# Interface edits in a minibinder for a Microbacteriaceae cytoskeletal protein

The target is a polymer-forming cytoskeletal protein from Microbacteriaceae, possibly a single domain of it. The site lies on loops that mix aromatic, acidic and basic side chains.

Target sequence: MSIETSPRTGPRTIYRDEDIVDVRTEQYRIHQNGGGLVALTAHVAASVYVAQRAIIKDRAIVVGSVRLFDRAVIEDSAVVADSCTLRGDSSVGGEAILRGSVQLNHEARADGNVRLSGGLQLQYFARVSQGSFAGGMTVQ

Starting minibinder, 81 residues: QSLFDRLYKQFDKYKDKAQEKYPNNPSKTLQQVLNFEKYAKKQGDKRFAEGVFEAFERLSERFAPAEPDDDFDDIDEELLQ

Predicted complex (target, then binder):
């Protein structure tokens, strides 16, 4: 399938409907706790809350009392455990590992190979991708 | 109340309204996120605009956005209310 561009407009991000459908129809189940989508390749405990517009993708591992609200995403090979909370359009990806009661709000993202724990809060457009951070601090 | 905080509240509301208006067309929602980046530049908060653009890029990895449309490339005043 060739990539389509529009000759009448400026620069384009080139996508196909199949790419959208593949993301949405790539083997997902409806997660009973919250009604969101969970990839069949992911490992997600029944105790995890996944809101209707939230999604857990790829090979992510999510256990404990983790809660995804709004349009939150956990993807790639990320591991999220204990009592972490994602709200808004926040996300966790890469090989990030989150434990404790980490909170991601707004548009915050953890990815790469970062290790987060404690009561850490990521807000607004914060993005962390490397290192280890623990504690009850706010990153924004 | 900082300009950043006000713009973020506007952005969050704008994005939610765009999702409600285009629930089956994520490309149009993504275009509105990009339009808000332009709006934020006009409001004078360059760092906020950079954040919105980063959000657009991340969200576009999830969806196949439509090509920019000159008629659709402006802020939607109805959604700003």
């Amino acid at each position: 399938m060739s990539i389509e561009t529009s000759p009448r407009t400026g620069p384009r991000t080139i996508y196909r409907d199949e790419d959208i459908v593949d993301v949405r129809t790539e083997q997902y189940r409806i997660h009973q706790n919250g009604g969101g989508l969970v990839a069949l390749t992911a490992h997600v405990a029944a105790s995890v809350y996944v809101a209707q517009r939230a999604i857990i993708k790829d090979r992510a591992i999510v256990v404990g009392s983790v809660r995804l609200f709004d349009r939150a995403v956990i993807e790639d090979s990320a591991v999220v455990a204990d009592s972490c909370t994602l709200r808004g359009d926040s996300s966790v990806g890469g090989e990030a590992i989150l434990r404790g009661s980490v909170q991601l709000n707004h548009e915050a993202r953890a990815d790469g190979n970062v290790r987060l724990s404690g009561g850490l809060q990521l807000q607004y457009f914060a993005r962390v991708s490397q290192g280890s951070f623990a504690g009850g601090m706010t990153v924004q | 109340q900082s300009l950043f905080d006000r713009l973020y509240k506007q952005f969050d509301k704008y994005k939610d309204k765009a999702q409600e208006k285009y629930p089956n067309n994520p490309s149009k929602t993504l275009q509105q996120v990009l339009n808000f980046e332009k709006y934020a530049k006009k409001q004078g908060d360059k760092r906020f605009a950079e954040g919105v653009f980063e959000a657009f890029e991340r969200l576009s990895e999830r969806f196949a956005p439509a090509e920019p449309d000159d008629d659709f490339d402006d802020i939607d005043e109805e959604l700003l209310q």

All structures and binding outcomes are computational estimates, and none has been measured. Each variant is made from, and compared with, the reference, meaning the best design so far. Edits always name binder residues. The first reference is the starting design, which has no reliable placement on the target.

## Val33 to Tyr, Ala64 to Gly

Changing Val33 to Tyr and Ala64 to Gly gives a large predicted gain, and this variant becomes the reference. Neither Tyr33, in helix 2, nor Gly64, in a loop, makes a lasting contact with the target. An effect on the binder's own shape is possible, but the contacts do not explain the gain, and neither edit can be credited alone.

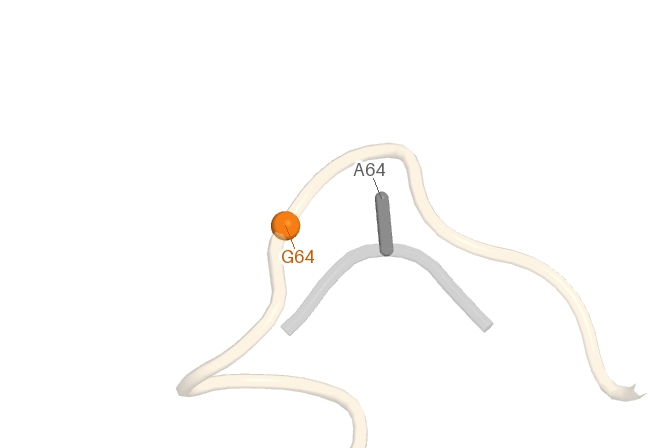
Ala64 to Gly, with the old side chain gray and the new orange; target residues, blue in other close-ups, are too distant to draw. In every panel, a dashed line is a polar contact in that particular model; the discussion ignores those that don't recur across predictions.

## Asn24 to Phe

With Asn24 changed to Phe, the variant comes out far behind in the prediction. In the reference this loop residue rests against target Tyr15, whereas the variant cannot be placed reliably. The loop may need a small polar residue, even beside an aromatic partner.

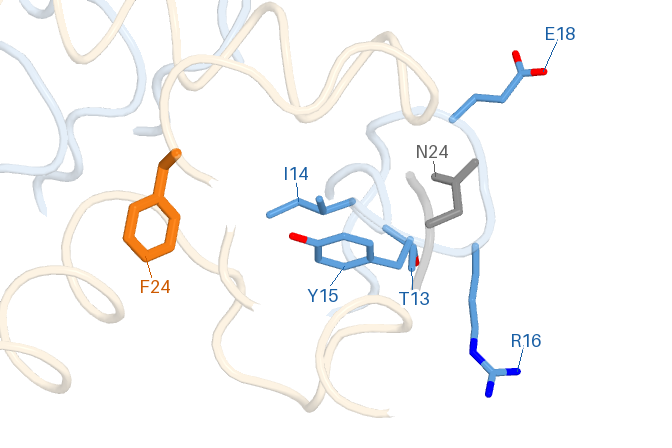
Asn24 to Phe, overlaid on the reference pose near target Ile14, Tyr15 and Arg16.

## Tyr8 to Lys

Tyr8 to Lys brings a large predicted loss. From helix 1, the tyrosine lies against target His106, Tyr124 and Phe125; with lysine, no dependable pose remains. A flexible, charged chain is probably a poor substitute for a broad ring on this aromatic patch.

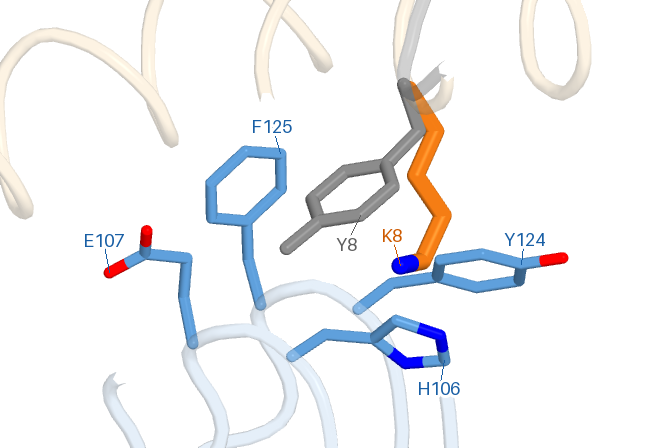
Tyr8 to Lys, overlaid near target His106, Glu107, Tyr124 and Phe125.

## Asp5 to Gln, Glu37 to Ser, Phe48 to Ile

Combining Asp5 to Gln, Glu37 to Ser and Phe48 to Ile leaves the prediction about level, so the reference stands. Position 5 trades a hydrogen bond to target Tyr124 for a glancing contact, Ile48 only grazes target Phe125 where phenylalanine packs, and position 37 remains without a regular partner. As the pose moves, binder Tyr8 gains a hydrogen bond to target Glu107, while binder Arg58 loses its salt bridge to that residue. These changes may offset one another.

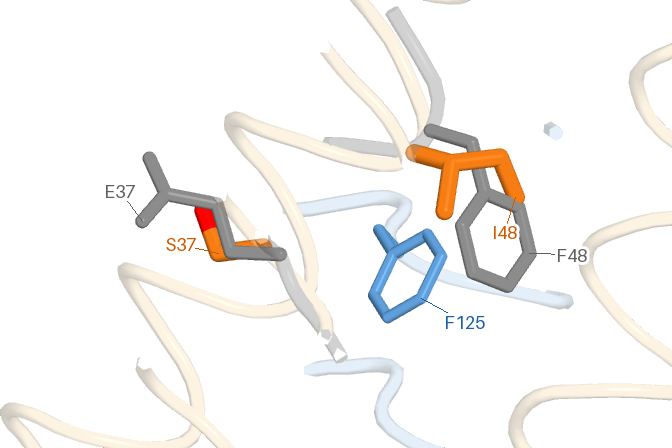
Phe48 to Ile and Glu37 to Ser, with target Phe125.

## Phe48 to Met

Phe48 to Met comes out ahead in the prediction and is carried forward. Both side chains pack from helix 3 against target Phe125, although the pose changes. Methionine is hydrophobic but more pliable than a ring, which may let the binder settle more comfortably.

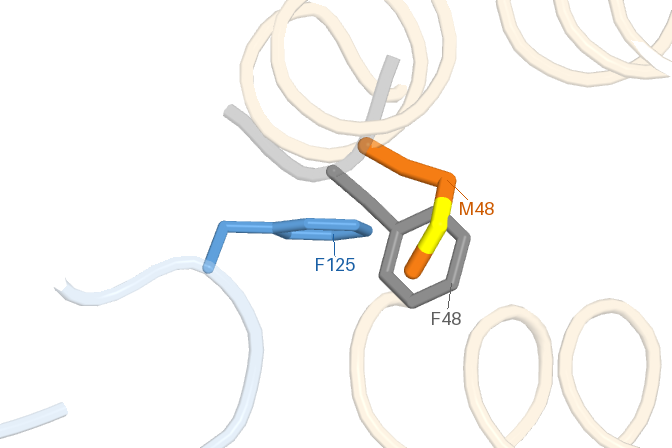
Phe48 to Met beside target Phe125.

## Tyr8 to Ser, Glu61 to Gln, Arg62 to His

A large predicted loss follows from Tyr8 to Ser, Glu61 to Gln and Arg62 to His, and the placement becomes uncertain. In the reference, binder Tyr8 covers the aromatic patch, Glu61 has no consistent partner, and Arg62 lies on target Val73, near the like charge of target Arg109. Losing the ring is a plausible cause, but the edits are not separated.

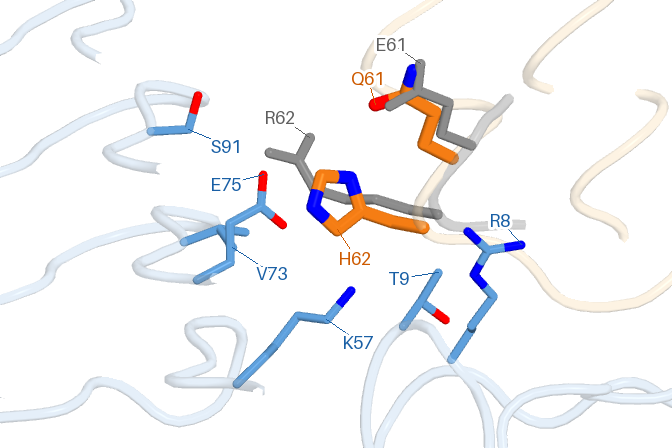
Arg62 to His and Glu61 to Gln, overlaid near target Val73, Glu75 and Ser91.

## Tyr8 to Asn, Gly51 to Tyr

Pairing Tyr8 to Asn with Gly51 to Tyr puts the variant far behind in the prediction, without a credible pose. Asparagine removes the ring from the aromatic patch, while tyrosine adds bulk where Gly51, in helix 3, just brushes target Phe125. Either could disturb the fit.

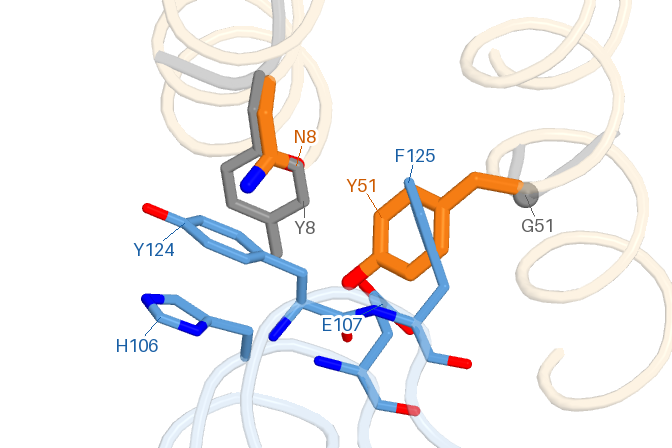
Tyr8 to Asn and Gly51 to Tyr, overlaid near target His106, Tyr124 and Phe125.

## Glu61 to Val

Glu61 to Val gives a predicted loss. The glutamate, in helix 3, holds no steady contact, whereas valine grazes target Asp22 in an altered pose. Binder Arg58 also gains a hydrogen bond to the backbone of target Asp89, so added contacts need not mean a better prediction.

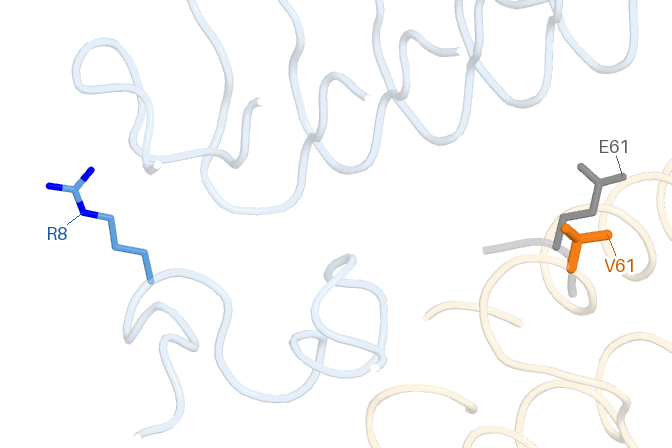
Glu61 to Val, with target Arg8.

## Phe11 to His, Arg47 to Leu

The variant carrying Phe11 to His and Arg47 to Leu comes out far behind in the prediction and has no clear placement. In the reference, Phe11 in helix 1 presses against target Glu107 and Phe125, while Arg47 only just reaches target Gln140. The smaller, more polar histidine is the likelier cause, though it is not tested alone.

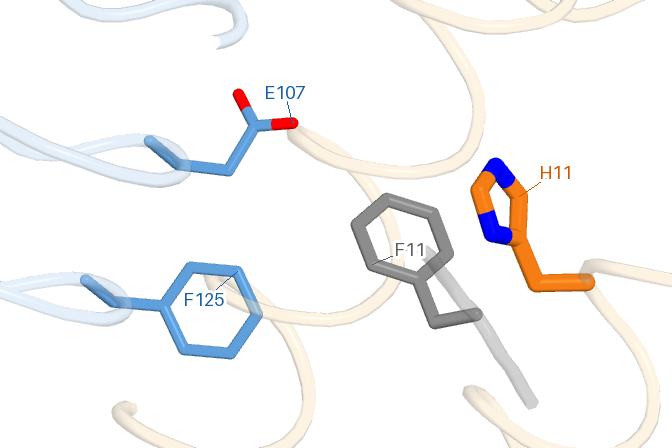
Phe11 to His, overlaid near target Glu107 and Phe125.

## Tyr8 to Ser, Phe11 to Val, Lys15 to Asn

Together, Tyr8 to Ser, Phe11 to Val and Lys15 to Asn produce a large predicted loss and an unresolved pose. Helix 1 gives up rings that meet target Phe125, along with a lysine that forms salt bridges to target Asp89 and Glu107 despite nearby target Arg71. Packing and charge pairing disappear together, so their shares are unknown.

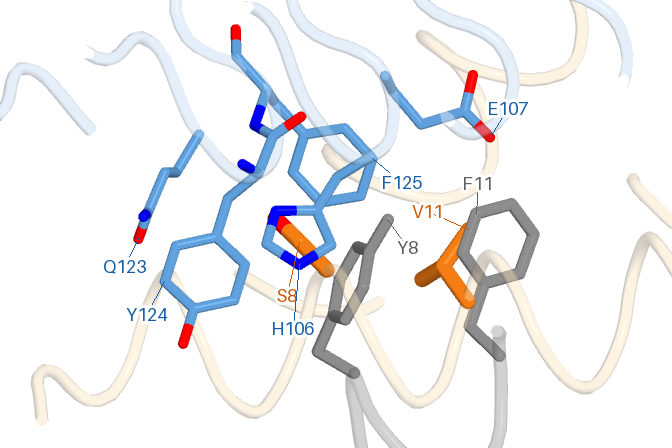
Tyr8 to Ser and Phe11 to Val, overlaid near target His106, Glu107, Tyr124 and Phe125.

## Glu61 to His

Glu61 to His comes out behind in the prediction. The pose moves, but neither side chain engages the target consistently, so direct contacts offer no explanation. Since valine and histidine both remove a negative charge, glutamate may contribute longer-range attraction to this arginine-rich site.

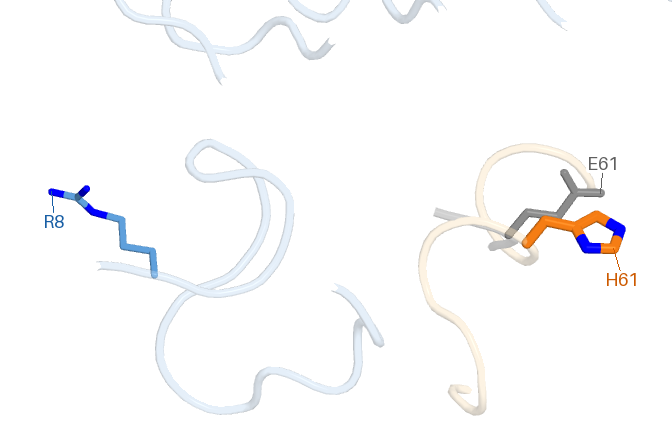
Glu61 to His, with target Arg8.

## Tyr8 to Gly, Gln19 to Met

For Tyr8 to Gly with Gln19 to Met, the predicted loss is large. Gly8 retains only a faint contact with target Tyr124, while Met19 lies against target Arg71 as glutamine does. In the displaced pose, binder Phe4 leaves target Phe125 and binder Arg47 gains a hydrogen bond to the backbone of target Gln140. Reduced aromatic packing probably dominates.

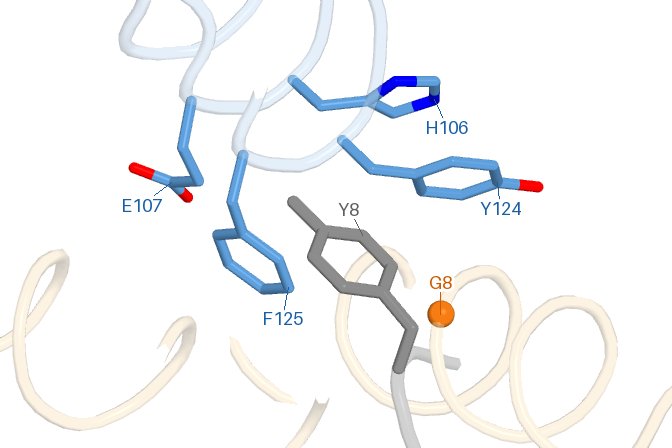
Tyr8 to Gly, with target His106, Glu107, Tyr124 and Phe125.

## Gly64 to Leu

Changing Gly64 to Leu leaves the variant far behind in the prediction, with no trustworthy pose. The glycine has no regular target partner, so lost contacts cannot account for this. The loop may need backbone angles that glycine adopts more readily than leucine.

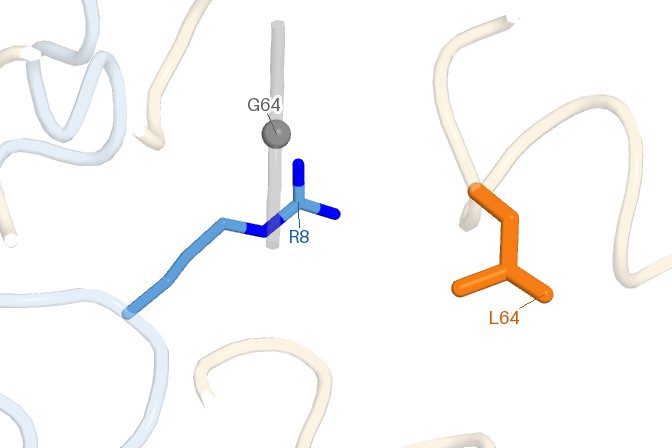
Gly64 to Leu, overlaid near target Arg8.

## Phe11 to Val, Gly51 to Trp

Phe11 to Val and Gly51 to Trp give a large predicted loss, and the binder is no longer placed with confidence. Valine takes away a ring that meets target Glu107 and Phe125, and tryptophan adds a large one where glycine skims that same phenylalanine. Lost packing, crowding or both may be responsible.

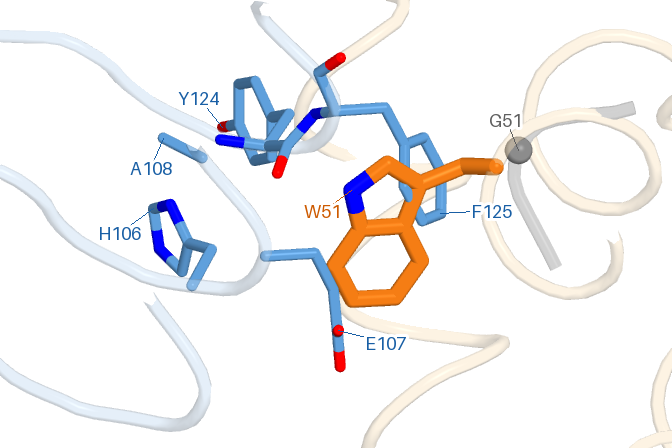
Gly51 to Trp, overlaid near target His106, Glu107, Tyr124 and Phe125.

## Gln19 to Arg

Gln19 to Arg yields a predicted gain and enters the reference. This helix 1 position still packs against target Arg71 and now forms a salt bridge with target Asp19, which binder Phe63 also meets as the pose adjusts. These additions appear to outweigh the repulsion between neighboring arginines.

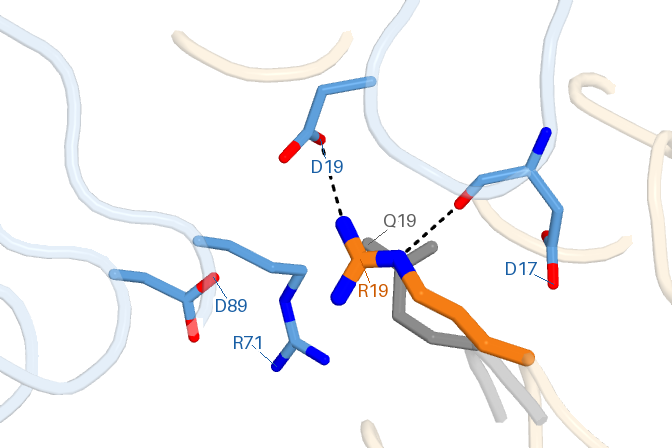
Gln19 to Arg among target Asp17, Asp19, Arg71 and Asp89.

## Gly51 to Ser

With Gly51 to Ser alone, the variant comes out far behind in the prediction. Serine presses on target Phe125, which glycine scarcely reaches. The target ring probably needs the space that glycine leaves, making even a small polar side chain costly.

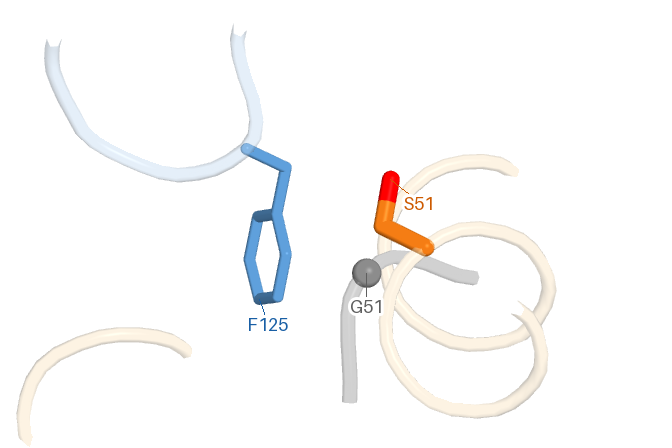
Gly51 to Ser beside target Phe125.

## Asp5 to Glu, Arg19 to Phe, Thr29 to Ile

The combination of Asp5 to Glu, Arg19 to Phe and Thr29 to Ile comes out ahead in the prediction and becomes the reference. Phe19 packs against target Arg12 and Arg71, giving up the salt bridge to target Asp19 but removing the like-charge pairing. The pose moves, and binder Phe63 also leaves target Asp19. Position 5 still grazes target Tyr124, and position 29, in helix 2, still lacks a lasting contact. Aromatic rings suit arginine's flat, charged end, which could explain the gain, but no variant isolates this edit.

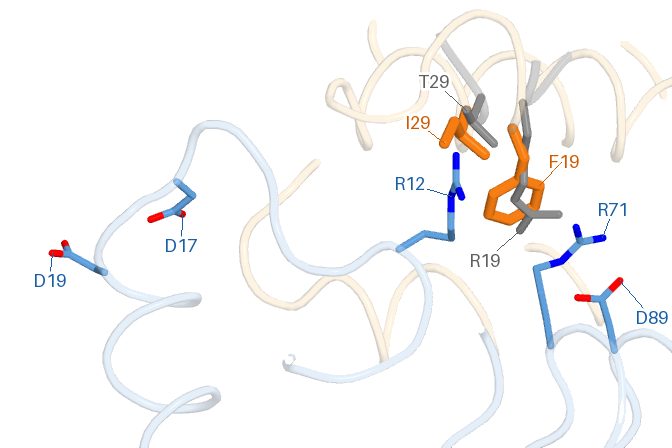
Arg19 to Phe and Thr29 to Ile, with target Arg12, Asp19 and Arg71.

## Gly51 to Ala, Val52 to Ile, Arg62 to Glu

Gly51 to Ala, Val52 to Ile and Arg62 to Glu bring a large predicted loss, with no settled pose. The first two enlarge residues that lightly touch target Phe125. The third reverses the charge of a residue that, in this reference, rests on target Val73 and pairs with target Glu75. Crowding or repulsion from that glutamate may outweigh any relief near target Arg109.

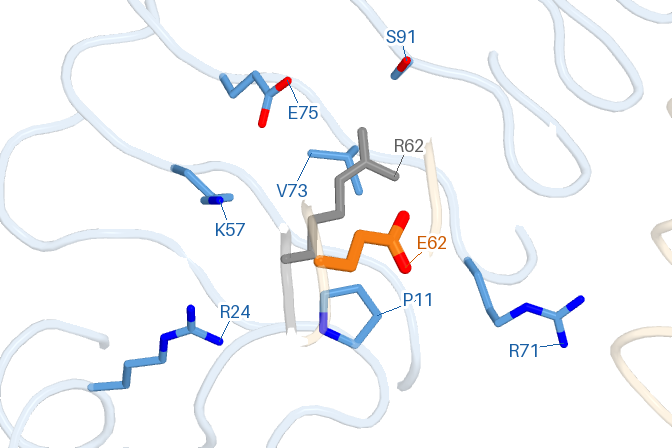
Arg62 to Glu, overlaid near target Val73, Glu75 and Ser91.

## Met48 to Trp

Met48 to Trp falls far behind in the prediction. Tryptophan still packs against target Phe125, but the binder sits differently. With methionine ahead of phenylalanine and tryptophan well behind methionine, rigid bulk seems to suit this position poorly.

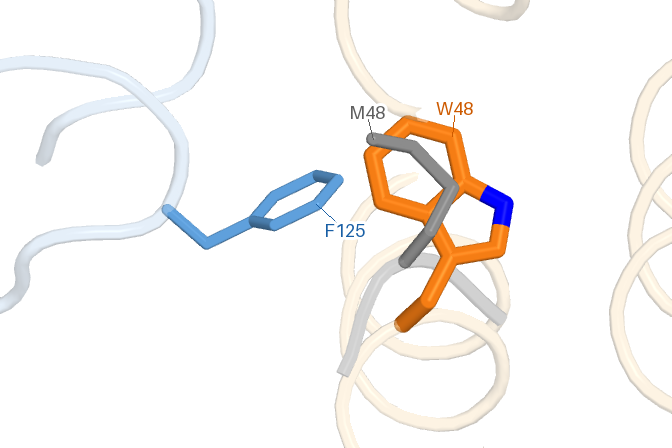
Met48 to Trp beside target Phe125.

## The final design and what the target favors

The overall best design is the last reference, which comes out far ahead of the start in the prediction and has a confidently modelled interface. It carries Asp5 to Glu, Gln19 to Phe, Thr29 to Ile, Val33 to Tyr, Phe48 to Met and Ala64 to Gly.

Final sequence: QSLFERLYKQFDKYKDKAFEKYPNNPSKILQQYLNFEKYAKKQGDKRMAEGVFEAFERLSERFGPAEPDDDFDDIDEELLQ

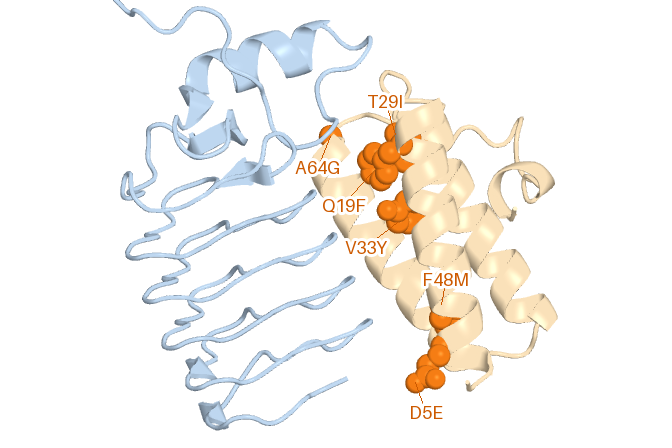
The final complex, with the target pale blue, the binder pale orange and side chains that differ from the start as orange spheres.

The predictions favor a hydrophobic cradle around target Phe125, formed by binder Phe4, Tyr8 and Phe11 in helix 1 and Met48 in helix 3. Binder Tyr8 also reaches target His106, Glu107 and Tyr124, and every variant that replaces it shows a large predicted loss. Single edits support a ring at position 8, a flexible hydrophobic chain at 48 and glycine at 51; the case for Phe11 rests on contacts and combined edits.

Around this core, the favored design pairs binder Lys15 with target Asp89 and Glu107, binder Asp16 with target Arg71, and binder Arg62 with target Glu75. Binder Phe19 lies against target Arg12 and Arg71, binder Arg58 against target Arg109, and binder Phe63 against target Tyr15.

The predictions also favor keeping binder Asn24, along with Glu61 and Gly64, even though the latter two lack steady target contacts. They weigh against stripping rings from helix 1, adding a side chain at 51, placing tryptophan at 48, removing the acid at 61, or putting bulky hydrophobic residues at loop positions 24 and 64.